Researcher: The target is the putative bacterial glycosyltransferase EpsH: MNTLSVVIPVLDEVDHIGECLNLLLDQGNYIDRIVVVDNGSTDGTLDLVETLCEVNDKVQLVHEPNRGVVHARNTGFDLVQSSIIGRIDADTRVRPGWARSIIEFFGEHSTVAAAGGRTYLYESPWARPLAWQHARAEQRDPSVRSALAVSGNNFAIRASAWHQVRDVVSDKTCVHEDIDLCLSLVGQKLPLALNGRMKAAVSGRRSATSPVKYVNYAIAGYRSYKEHGLASAKLARIVAMDWLLHTLRWPISRMFSAVPSRALPVDDRALSDERMREAA

The starting minibinder is: MDFSSQFVRDNMKYIMLKAQLKSLEDSKDLTEEQKEWKKDVKKQIKELGKYLKSNAFNYFFFFFFLF

Here is the predicted structure of the unmutated complex.
């Protein structure tokens, strides 16, 4: 039977990490360990995590002094003793059944090396329009398909697959570590999949990043593919479109983020609806 | 990496599928599982490619309503 531990790189996420960890703890015995990898936080993030470590044996805090999400990811992934490594961001909110779906998926699909899950936005004025788009995409993408994992904010990988690619993944901070990992797996002929039952909400806060700063994020996306020999005019146009759409939406996103960032209450209607469906 | 829109995400899926096909086509001795995987990748490339061409207007229509 597969076992699961979860790695969470964190940098200055005092407003999000508590709910992230509580939702993981609610997964129960499906998660053996939660490895929080601090990448140099200077807000109250560490105090909050240390408090949770004191009362939850599952939560482990480690420190990665070399700044960069890739370094924190590598440190966390290298520490996992479970057969499956889950990877989320500090602002990811896993839904009920998330961890169970990972264990079941990798048991049912023994040849799959890594799987991405489904994501839904919170903290975004675009959450409802994008939820409509996601629903249409879900109709096209069955719950299980080979060759379909790209995002690092809701991701799972076999520890054996990680160890196979460990020496070929890039440690550069100028590429996106999740794209590089997936392309490294592809280069090793290790299958990727979508696990449609692996559901999480992810923060839409990046939409408020200025277009000037976002250009570096977009260029890193292009560079990640280029380093795997996949540079093309089509890729350049797609990355340029990503930046353009970000820029066009940015004024509204910035105004939304100017509202004081206090944790919104969990939507009782959403939770009640899910509980009613499960009881039925 | 989070992308700004479903249009971008779908095109990035297409590129990732093409990368997987290239990796499999560069290999000379595929296992039966890898041959099955290759067939699925080809099917997904065809389906997504058709979808991207036939729904270009829908992507821009949805964008228009957001702004």
């Amino acid at each position: 039977m597969n076992t699961l531990s979860v790695v969470i790189p964190v940098l200055d996420e005092v407003d999000h990490i508590g709910e992230c960890l509580n939702l993981l703890l609610d997964q129960g015995n499906y998660i053996d360990r939660i490895v929080v990898v601090d990448n140099g936080s200077t807000d109250g993030t560490l105090d909050l995590v240390e408090t949770l470590c004191e009362v939850n044996d599952k939560v482990q805090l480690v420190h990665e002094p070399n700044r960069g999400v890739v370094h924190a990811r590598n440190t966390g992934f290298d520490l996992v003793q479970s057969s499956i490594i889950g990877r989320i961001d500090a602002d990811t909110r896993v839904r009920p059944g998330w961890a169970r779906s990972i264990i079941e998926f990798f048991g049912e699909h023994s040849t799959v090396a890594a799987a991405g899950g489904r994501t839904y936005l919170y903290e975004s004025p675009w959450a409802r329009p994008l939820a409509w788009q996601h629903a249409r995409a879900e109709q096209r993408d069955p719950s299980v398909r080979s060759a379909l994992a790209v995002s690092g904010n809701n991701f799972a990988i076999r520890a054996s697959a990680w160890h196979q690619v460990r020496d070929v993944v890039s440690d550069k901070t100028c590429v996106h570590e999740d794209i590089d990992l997936c392309l490294s797996l592809v280069g090793q002929k290790l299958p990727l999949a979508l696990n449609g039952r692996m559901k999480a909400a992810v923060s839409g806060r990046r939409s408020a990043t200025s277009p000037v700063k976002y250009v570096n994020y977009a260029i890193a996306g292009y560079r990640s593919y280029k380093e795997h020999g996949l540079a093309s005019a089509k890729l350049a146009r797609i990355v340029a479109m990503d930046w353009l759409l970000h820029t066009l939406r940015w004024p509204i996103s910035r105004m939304f983020s100017a509202v004081p960032s206090r944790a919104l209450p969990v939507d009782d209607r959403a939770l009640s609806d899910e509980r009613m469906r499960e009881a039925a | 990496m989070d992308f700004s829109s479903q249009f971008v995400r779908d095109n990035m899926k297409y590129i990732m599928l093409k990368a997987q096909l290239k990796s499999l086509e560069d290999s000379k001795d595929l296992t039966e599982e890898q041959k099955e995987w290759k067939k699925d990748v080809k099917k997904q490339i065809k389906e997504l490619g058709k979808y991207l061409k036939s729904n270009a207007f829908n992507y821009f229509f949805f964008f228009f309503f957001l702004f």

Modeller: All structures and outcomes here are computed predictions, not measurements.

Researcher: The first step is Glu33→Ala in the binder's second helix, where the glutamate rests against target Thr111. Does it do anything to binding?

Modeller: Not really, it is predicted to be neutral. Alanine hardly reaches Thr111, which suggests that this contact contributes little. The starting design remains the current lead.

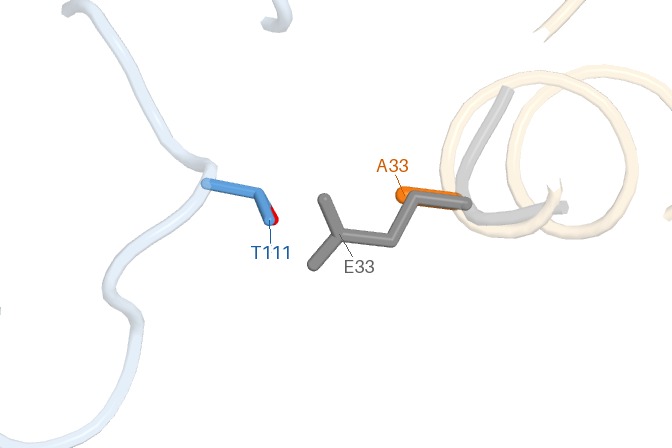
Glu33→Ala beside target Thr111, with the old side chain gray, the new one orange and target residues blue. Here and below, any dashes link polar atoms that lie close in one sampled model; the description keeps to bonds found in a majority of the models.

Researcher: In the same helix, Trp37 lies against target Lys189, Leu190 and Pro191. How does Trp37→Phe fare against the current lead?

Modeller: About equally in the prediction, so tryptophan stays. Phenylalanine keeps only Pro191, while binder Leu24 picks up target Lys189 and binder Gln44 settles against target Ser146. Those gains may offset the smaller ring.

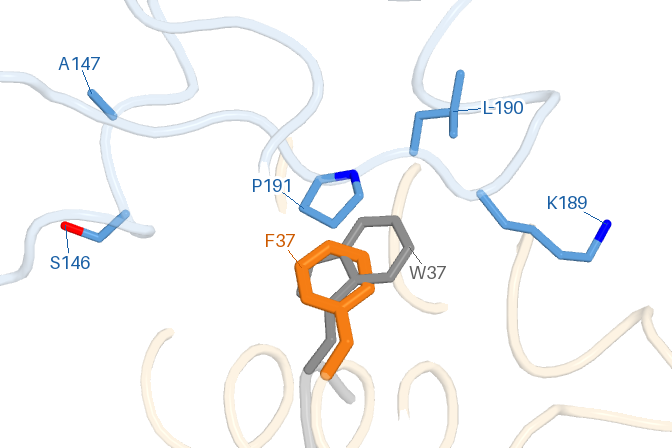
Trp37→Phe with target Lys189, Leu190 and Pro191.

Researcher: Gln20, in the binder's first helix, touches target Val186. What is the expected effect of Gln20→His?

Modeller: It is expected to diminish binding, and is dropped. Histidine meets target Ala147 and Leu192 as well as Val186, but binder Arg9 loses its hydrogen bond to target His134. The rigid ring may fit less comfortably than a flexible amide, though the contacts don't settle the cause.

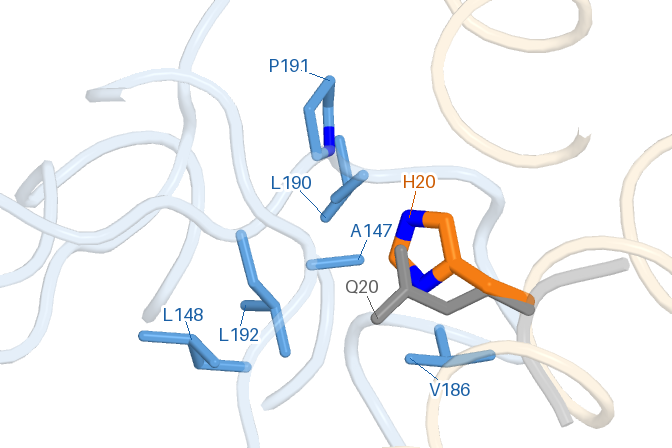
Gln20→His with target Ala147, Val186 and Leu192.

Researcher: Ser5, in the binder's opening loop, just grazes target Leu245 and Arg249. Does Ser5→Met leave binding intact?

Modeller: Yes, predicted binding is essentially untouched, and serine stays. Methionine lies against both residues, but binder Ser4 loses backbone hydrogen bonds with target Asp242 and Arg249, while new ones form to target Gln133 and His134. The loop seems to trade one set of contacts for another.

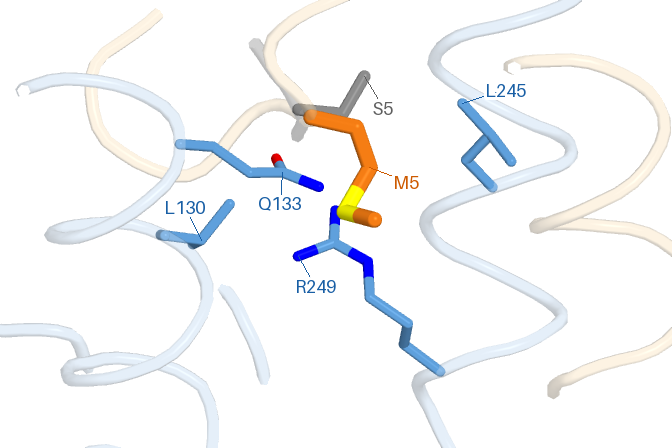
Ser5→Met with target Leu245 and Arg249.

Researcher: The binder's terminal Phe67 leans on target Trp126 and Arg249. Is the effect of Phe67→Gly on affinity positive, negative or null?

Modeller: Null, as modelled, so the current lead stands. Glycine scarcely touches either residue, and binder Trp37 gains a hydrogen bond to the backbone of target Ser146. The terminal ring appears dispensable.

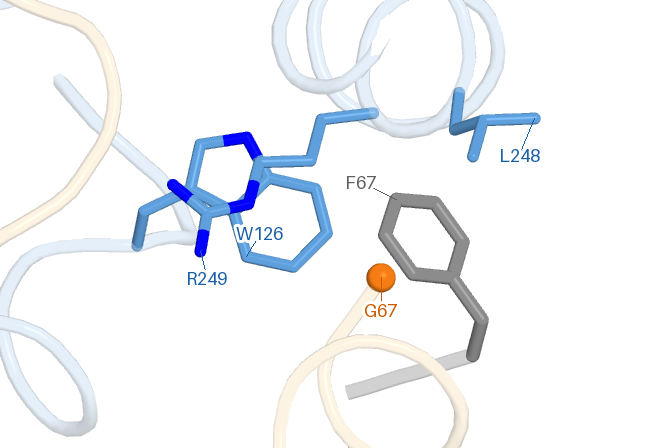
Phe67→Gly with target Trp126 and Arg249.

Researcher: Arg9, in the binder's first helix, hydrogen-bonds to target His134. Does Arg9→Asn change binding at all?

Modeller: Not noticeably in the prediction, and arginine is retained. The shorter asparagine finds no lasting partner, and binder Phe67 slips off target Arg249. The His134 bond looks expendable, so its loss alone probably doesn't explain the Gln20→His result.

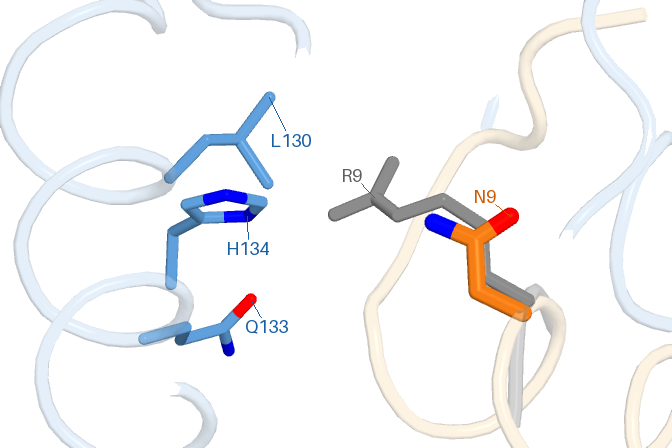
Arg9→Asn with target Gln133 and His134.

Researcher: Ser4, in the binder's opening loop, hydrogen-bonds to target Tyr214 and Asp242, and through its backbone to Asp242 and Arg249. How does Ser4→Asn compare with the current lead?

Modeller: It is predicted to fare about equally, and isn't adopted. Asparagine preserves those bonds and adds packing against target Asp242 and His246. Either small polar side chain seems able to serve here.

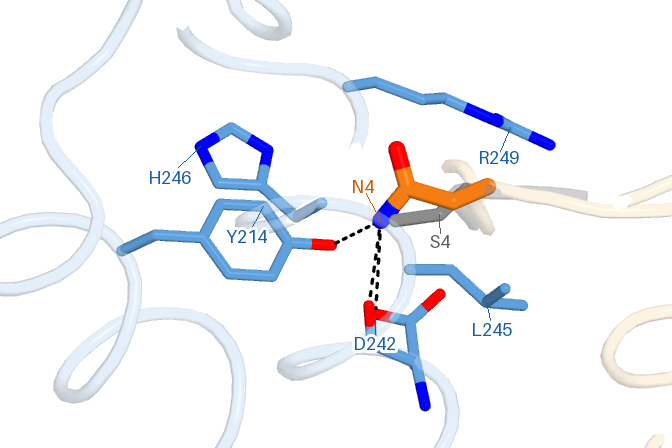
Ser4→Asn with target Tyr214, Asp242, His246 and Arg249.

Researcher: Tyr51, in the binder's second helix, lies against target Arg140 and hydrogen-bonds to it. What should I expect from Tyr51→Trp?

Modeller: No effect on binding is expected, so tyrosine stays. Tryptophan loses the hydrogen bond but keeps the packing, suggesting that an aromatic face against the arginine is enough.

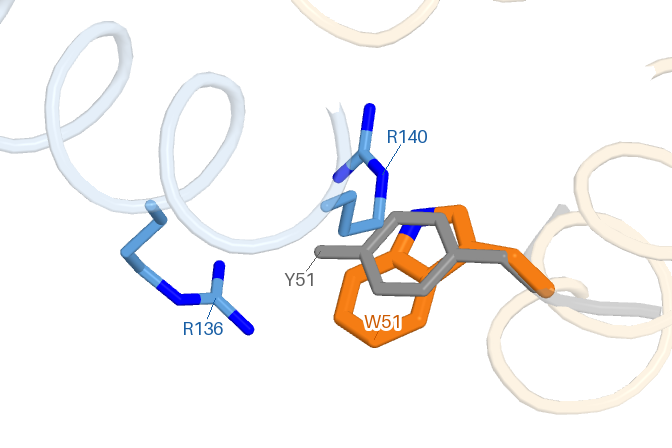
Tyr51→Trp with target Arg136 and Arg140.

Researcher: Back at binder Glu33, which touches target Thr111, does Glu33→Ser preserve binding?

Modeller: Yes, computed binding is much the same, and the current lead is unchanged. Serine only brushes Thr111, while binder Gln44 adds packing against target Ser146. As with alanine, a long charged side chain seems unnecessary here.

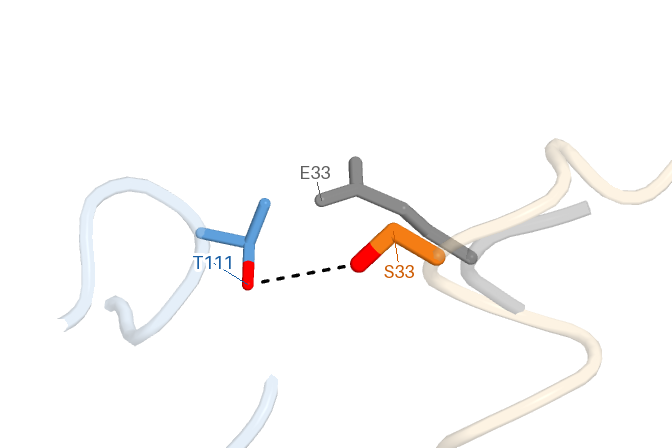
Glu33→Ser beside target Thr111.

Researcher: Met12, in the binder's first helix, nestles against target Tyr225, Leu235 and Ile238. Is Met12→Gly positive, negative or null for affinity?

Modeller: Null in the prediction, and methionine stays. Glycine makes only glancing contact with target Ala149 and Tyr225, while binder Met1 rearranges and reaches Tyr225. That might compensate, but the contacts don't fully explain why losing a hydrophobic, helix-favoring residue costs so little.

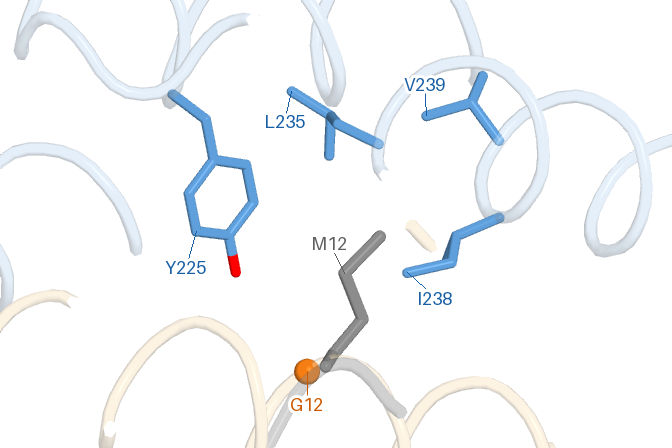
Met12→Gly with target Tyr225, Leu235 and Ile238.

Researcher: Phe62, in the binder's third helix, has no stable contact with the target. Does Phe62→Ser do anything to binding?

Modeller: It is modelled as neutral and isn't carried forward. Serine skims target Trp132 and Gln133, and binder Arg9 loses its bond to target His134. There was probably little at position 62 for the interface to lose.

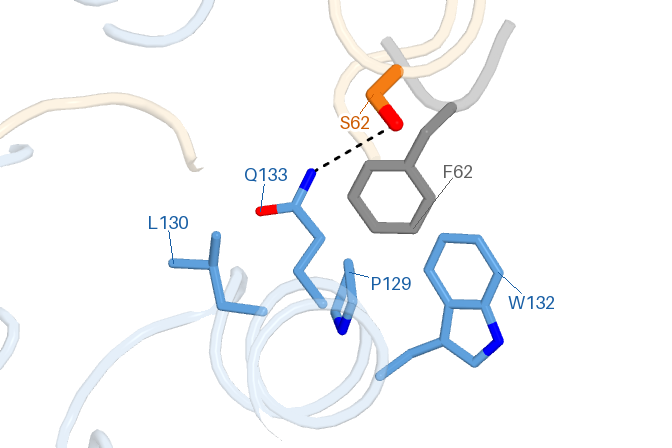
Phe62→Ser with target Trp132 and Gln133.

Researcher: Tyr14, in the binder's first helix, hardly reaches target Lys234. How does Tyr14→Asp fare?

Modeller: About as well as the current lead, by prediction, so tyrosine remains. Aspartate forms a salt bridge with Lys234, but binder Lys18 now sits near that same positive charge, and binder Met1 loses contacts. Repulsion and those losses may cancel the gain.

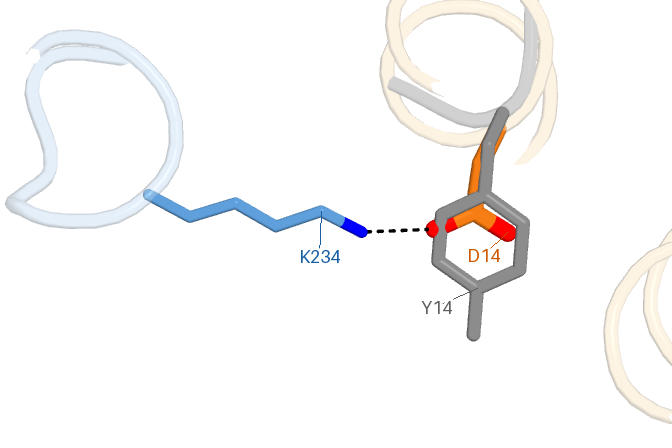
Tyr14→Asp beside target Lys234.

Researcher: Returning to binder Phe62, which lacks a steady target partner, does Phe62→Leu leave binding intact?

Modeller: Yes, predicted binding hardly moves, and the substitution is set aside. Leucine finds no steady partner either, despite small packing shifts elsewhere. With both polar and aliphatic replacements tolerated, this position probably lies outside the working interface.

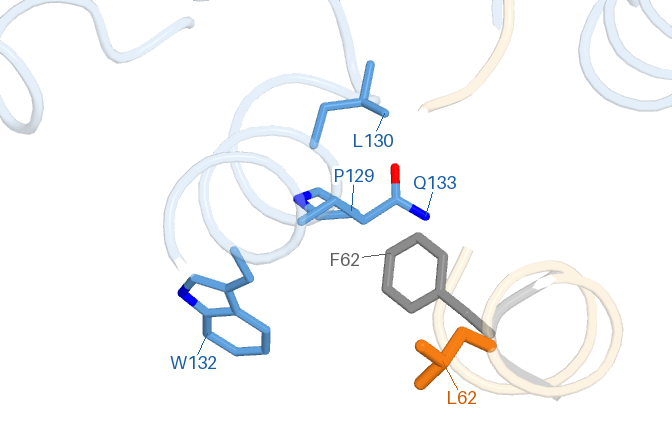
Phe62→Leu with target Pro129, Leu130, Trp132 and Gln133.

Researcher: Met16, in the binder's first helix, contacts target Val150 and Leu183. Is the effect of Met16→Phe positive, negative or null?

Modeller: Positive for predicted affinity, and this becomes the current lead. Phenylalanine touches target Leu148, Ala149, Cys182, Leu183, Val186 and Leu192, so its broad ring probably fills this hydrophobic pocket better than slender methionine. The binder's opening loop also shifts: its Asp2 gains target Thr119 and its Phe3 gains target Arg206, while its Met1 loses contacts.

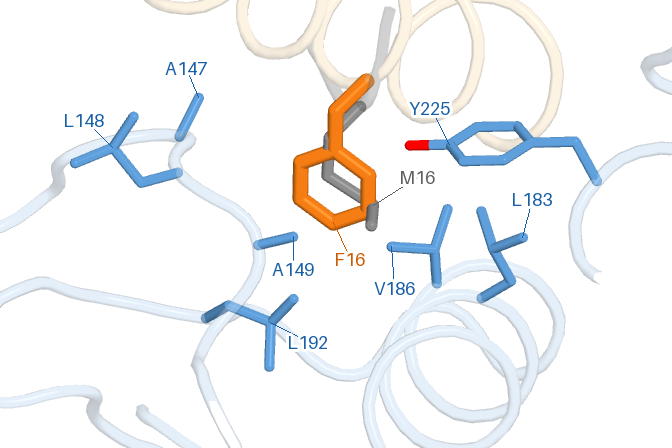
Met16→Phe with target Leu148, Ala149, Leu183, Val186 and Leu192.

Researcher: With Phe16 in place, binder Trp37 still covers target Lys189, Leu190 and Pro191. What is the expected effect of Trp37→Ser?

Modeller: Binding is expected to weaken, so tryptophan stays. Serine has no sustained target contact, and the opening loop's recent contact changes are reversed. A small polar side chain probably cannot replace a ring spread across this target loop.

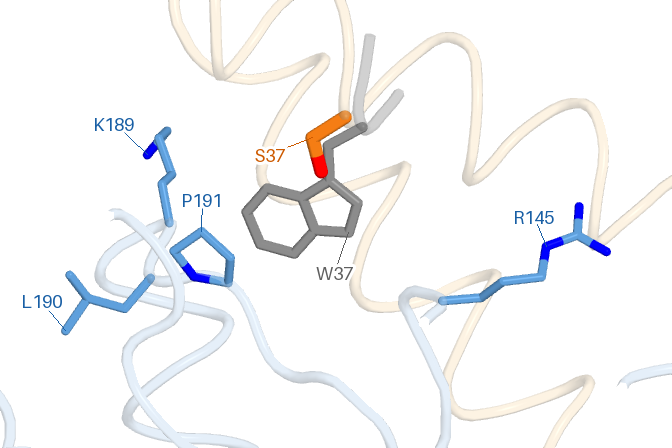
Trp37→Ser with target Lys189, Leu190 and Pro191.

Researcher: Ser23, in the binder's first helix, touches target Val186 and hydrogen-bonds to its backbone. Does Ser23→Ile do anything to binding?

Modeller: Yes, it strengthens predicted binding and joins Phe16 in the current lead. Isoleucine gives up the hydrogen bond but spans target Val186 and Leu230. Among other shifts, binder Ala19 gains target Tyr225 and binder Leu24 gains target Lys189, though Phe16 leaves Val186. A nonpolar side chain probably suits these greasy neighbours better than a hydroxyl.

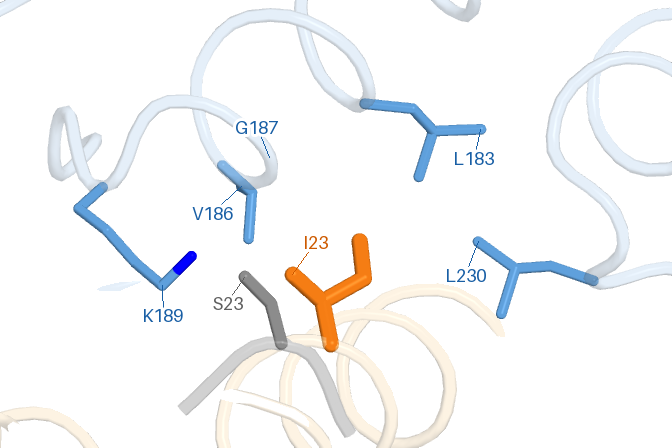
Ser23→Ile with target Val186, Lys189 and Leu230.

Researcher: Binder Trp37 now rests on target Val186 as well as Lys189, Leu190 and Pro191. How does Trp37→Phe fare against this current lead?

Modeller: Far worse in the prediction, and it is discarded. Phenylalanine holds only target Ala147 and Pro191. In the first helix, binder Ile15 and Ala19 lose target Tyr225, and binder Ile23 loses target Leu230. The same substitution is neutral in the starting design, so the larger ring may be needed to support the packing that comes with Phe16 and Ile23.

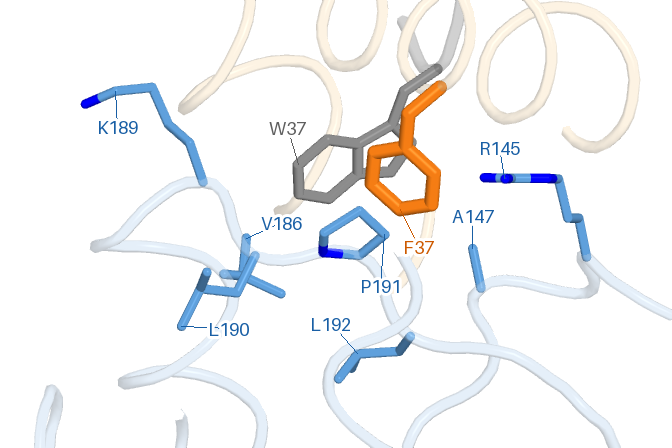
Trp37→Phe with target Ala147, Val186, Lys189, Leu190 and Pro191.

Researcher: Which design is best overall?

Modeller: The one carrying Met16→Phe and Ser23→Ile, which is predicted to bind better than the start and has a confidently modelled interface: MDFSSQFVRDNMKYIFLKAQLKILEDSKDLTEEQKEWKKDVKKQIKELGKYLKSNAFNYFFFFFFLF

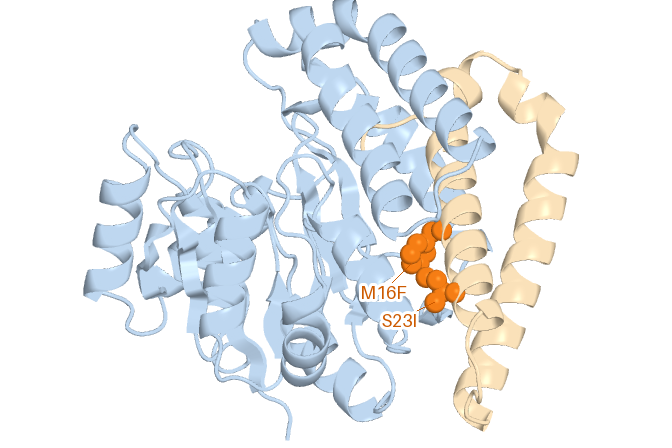
The final complex, with the target pale blue, the binder pale orange and the side chains from Met16→Phe and Ser23→Ile as orange spheres.

Researcher: What does this target want from a binder?

Modeller: The predictions favor hydrophobic packing on and around the target stretch from Cys182 to Leu192. On the binder, that means phenylalanine at 16 for the pocket, isoleucine at 23 to bridge target Val186 and Leu230, and tryptophan at 37 over target Lys189 to Pro191. Glutamine is preferred to histidine at 20, where in the final design it hydrogen-bonds to the backbone of target Ala147. Salt bridges from binder Asp10, Lys13 and Glu47 to target Arg140, Asp141 and Arg145 accompany this core, though no step tests them.

Binder positions 4, 5, 9, 12, 14, 33, 51, 62 and 67 tolerate the substitutions tried without predicted gain, even where contacts are added. The predictions argue against shrinking binder Trp37, and against assuming that a substitution tolerated in one design stays harmless once its neighbours change.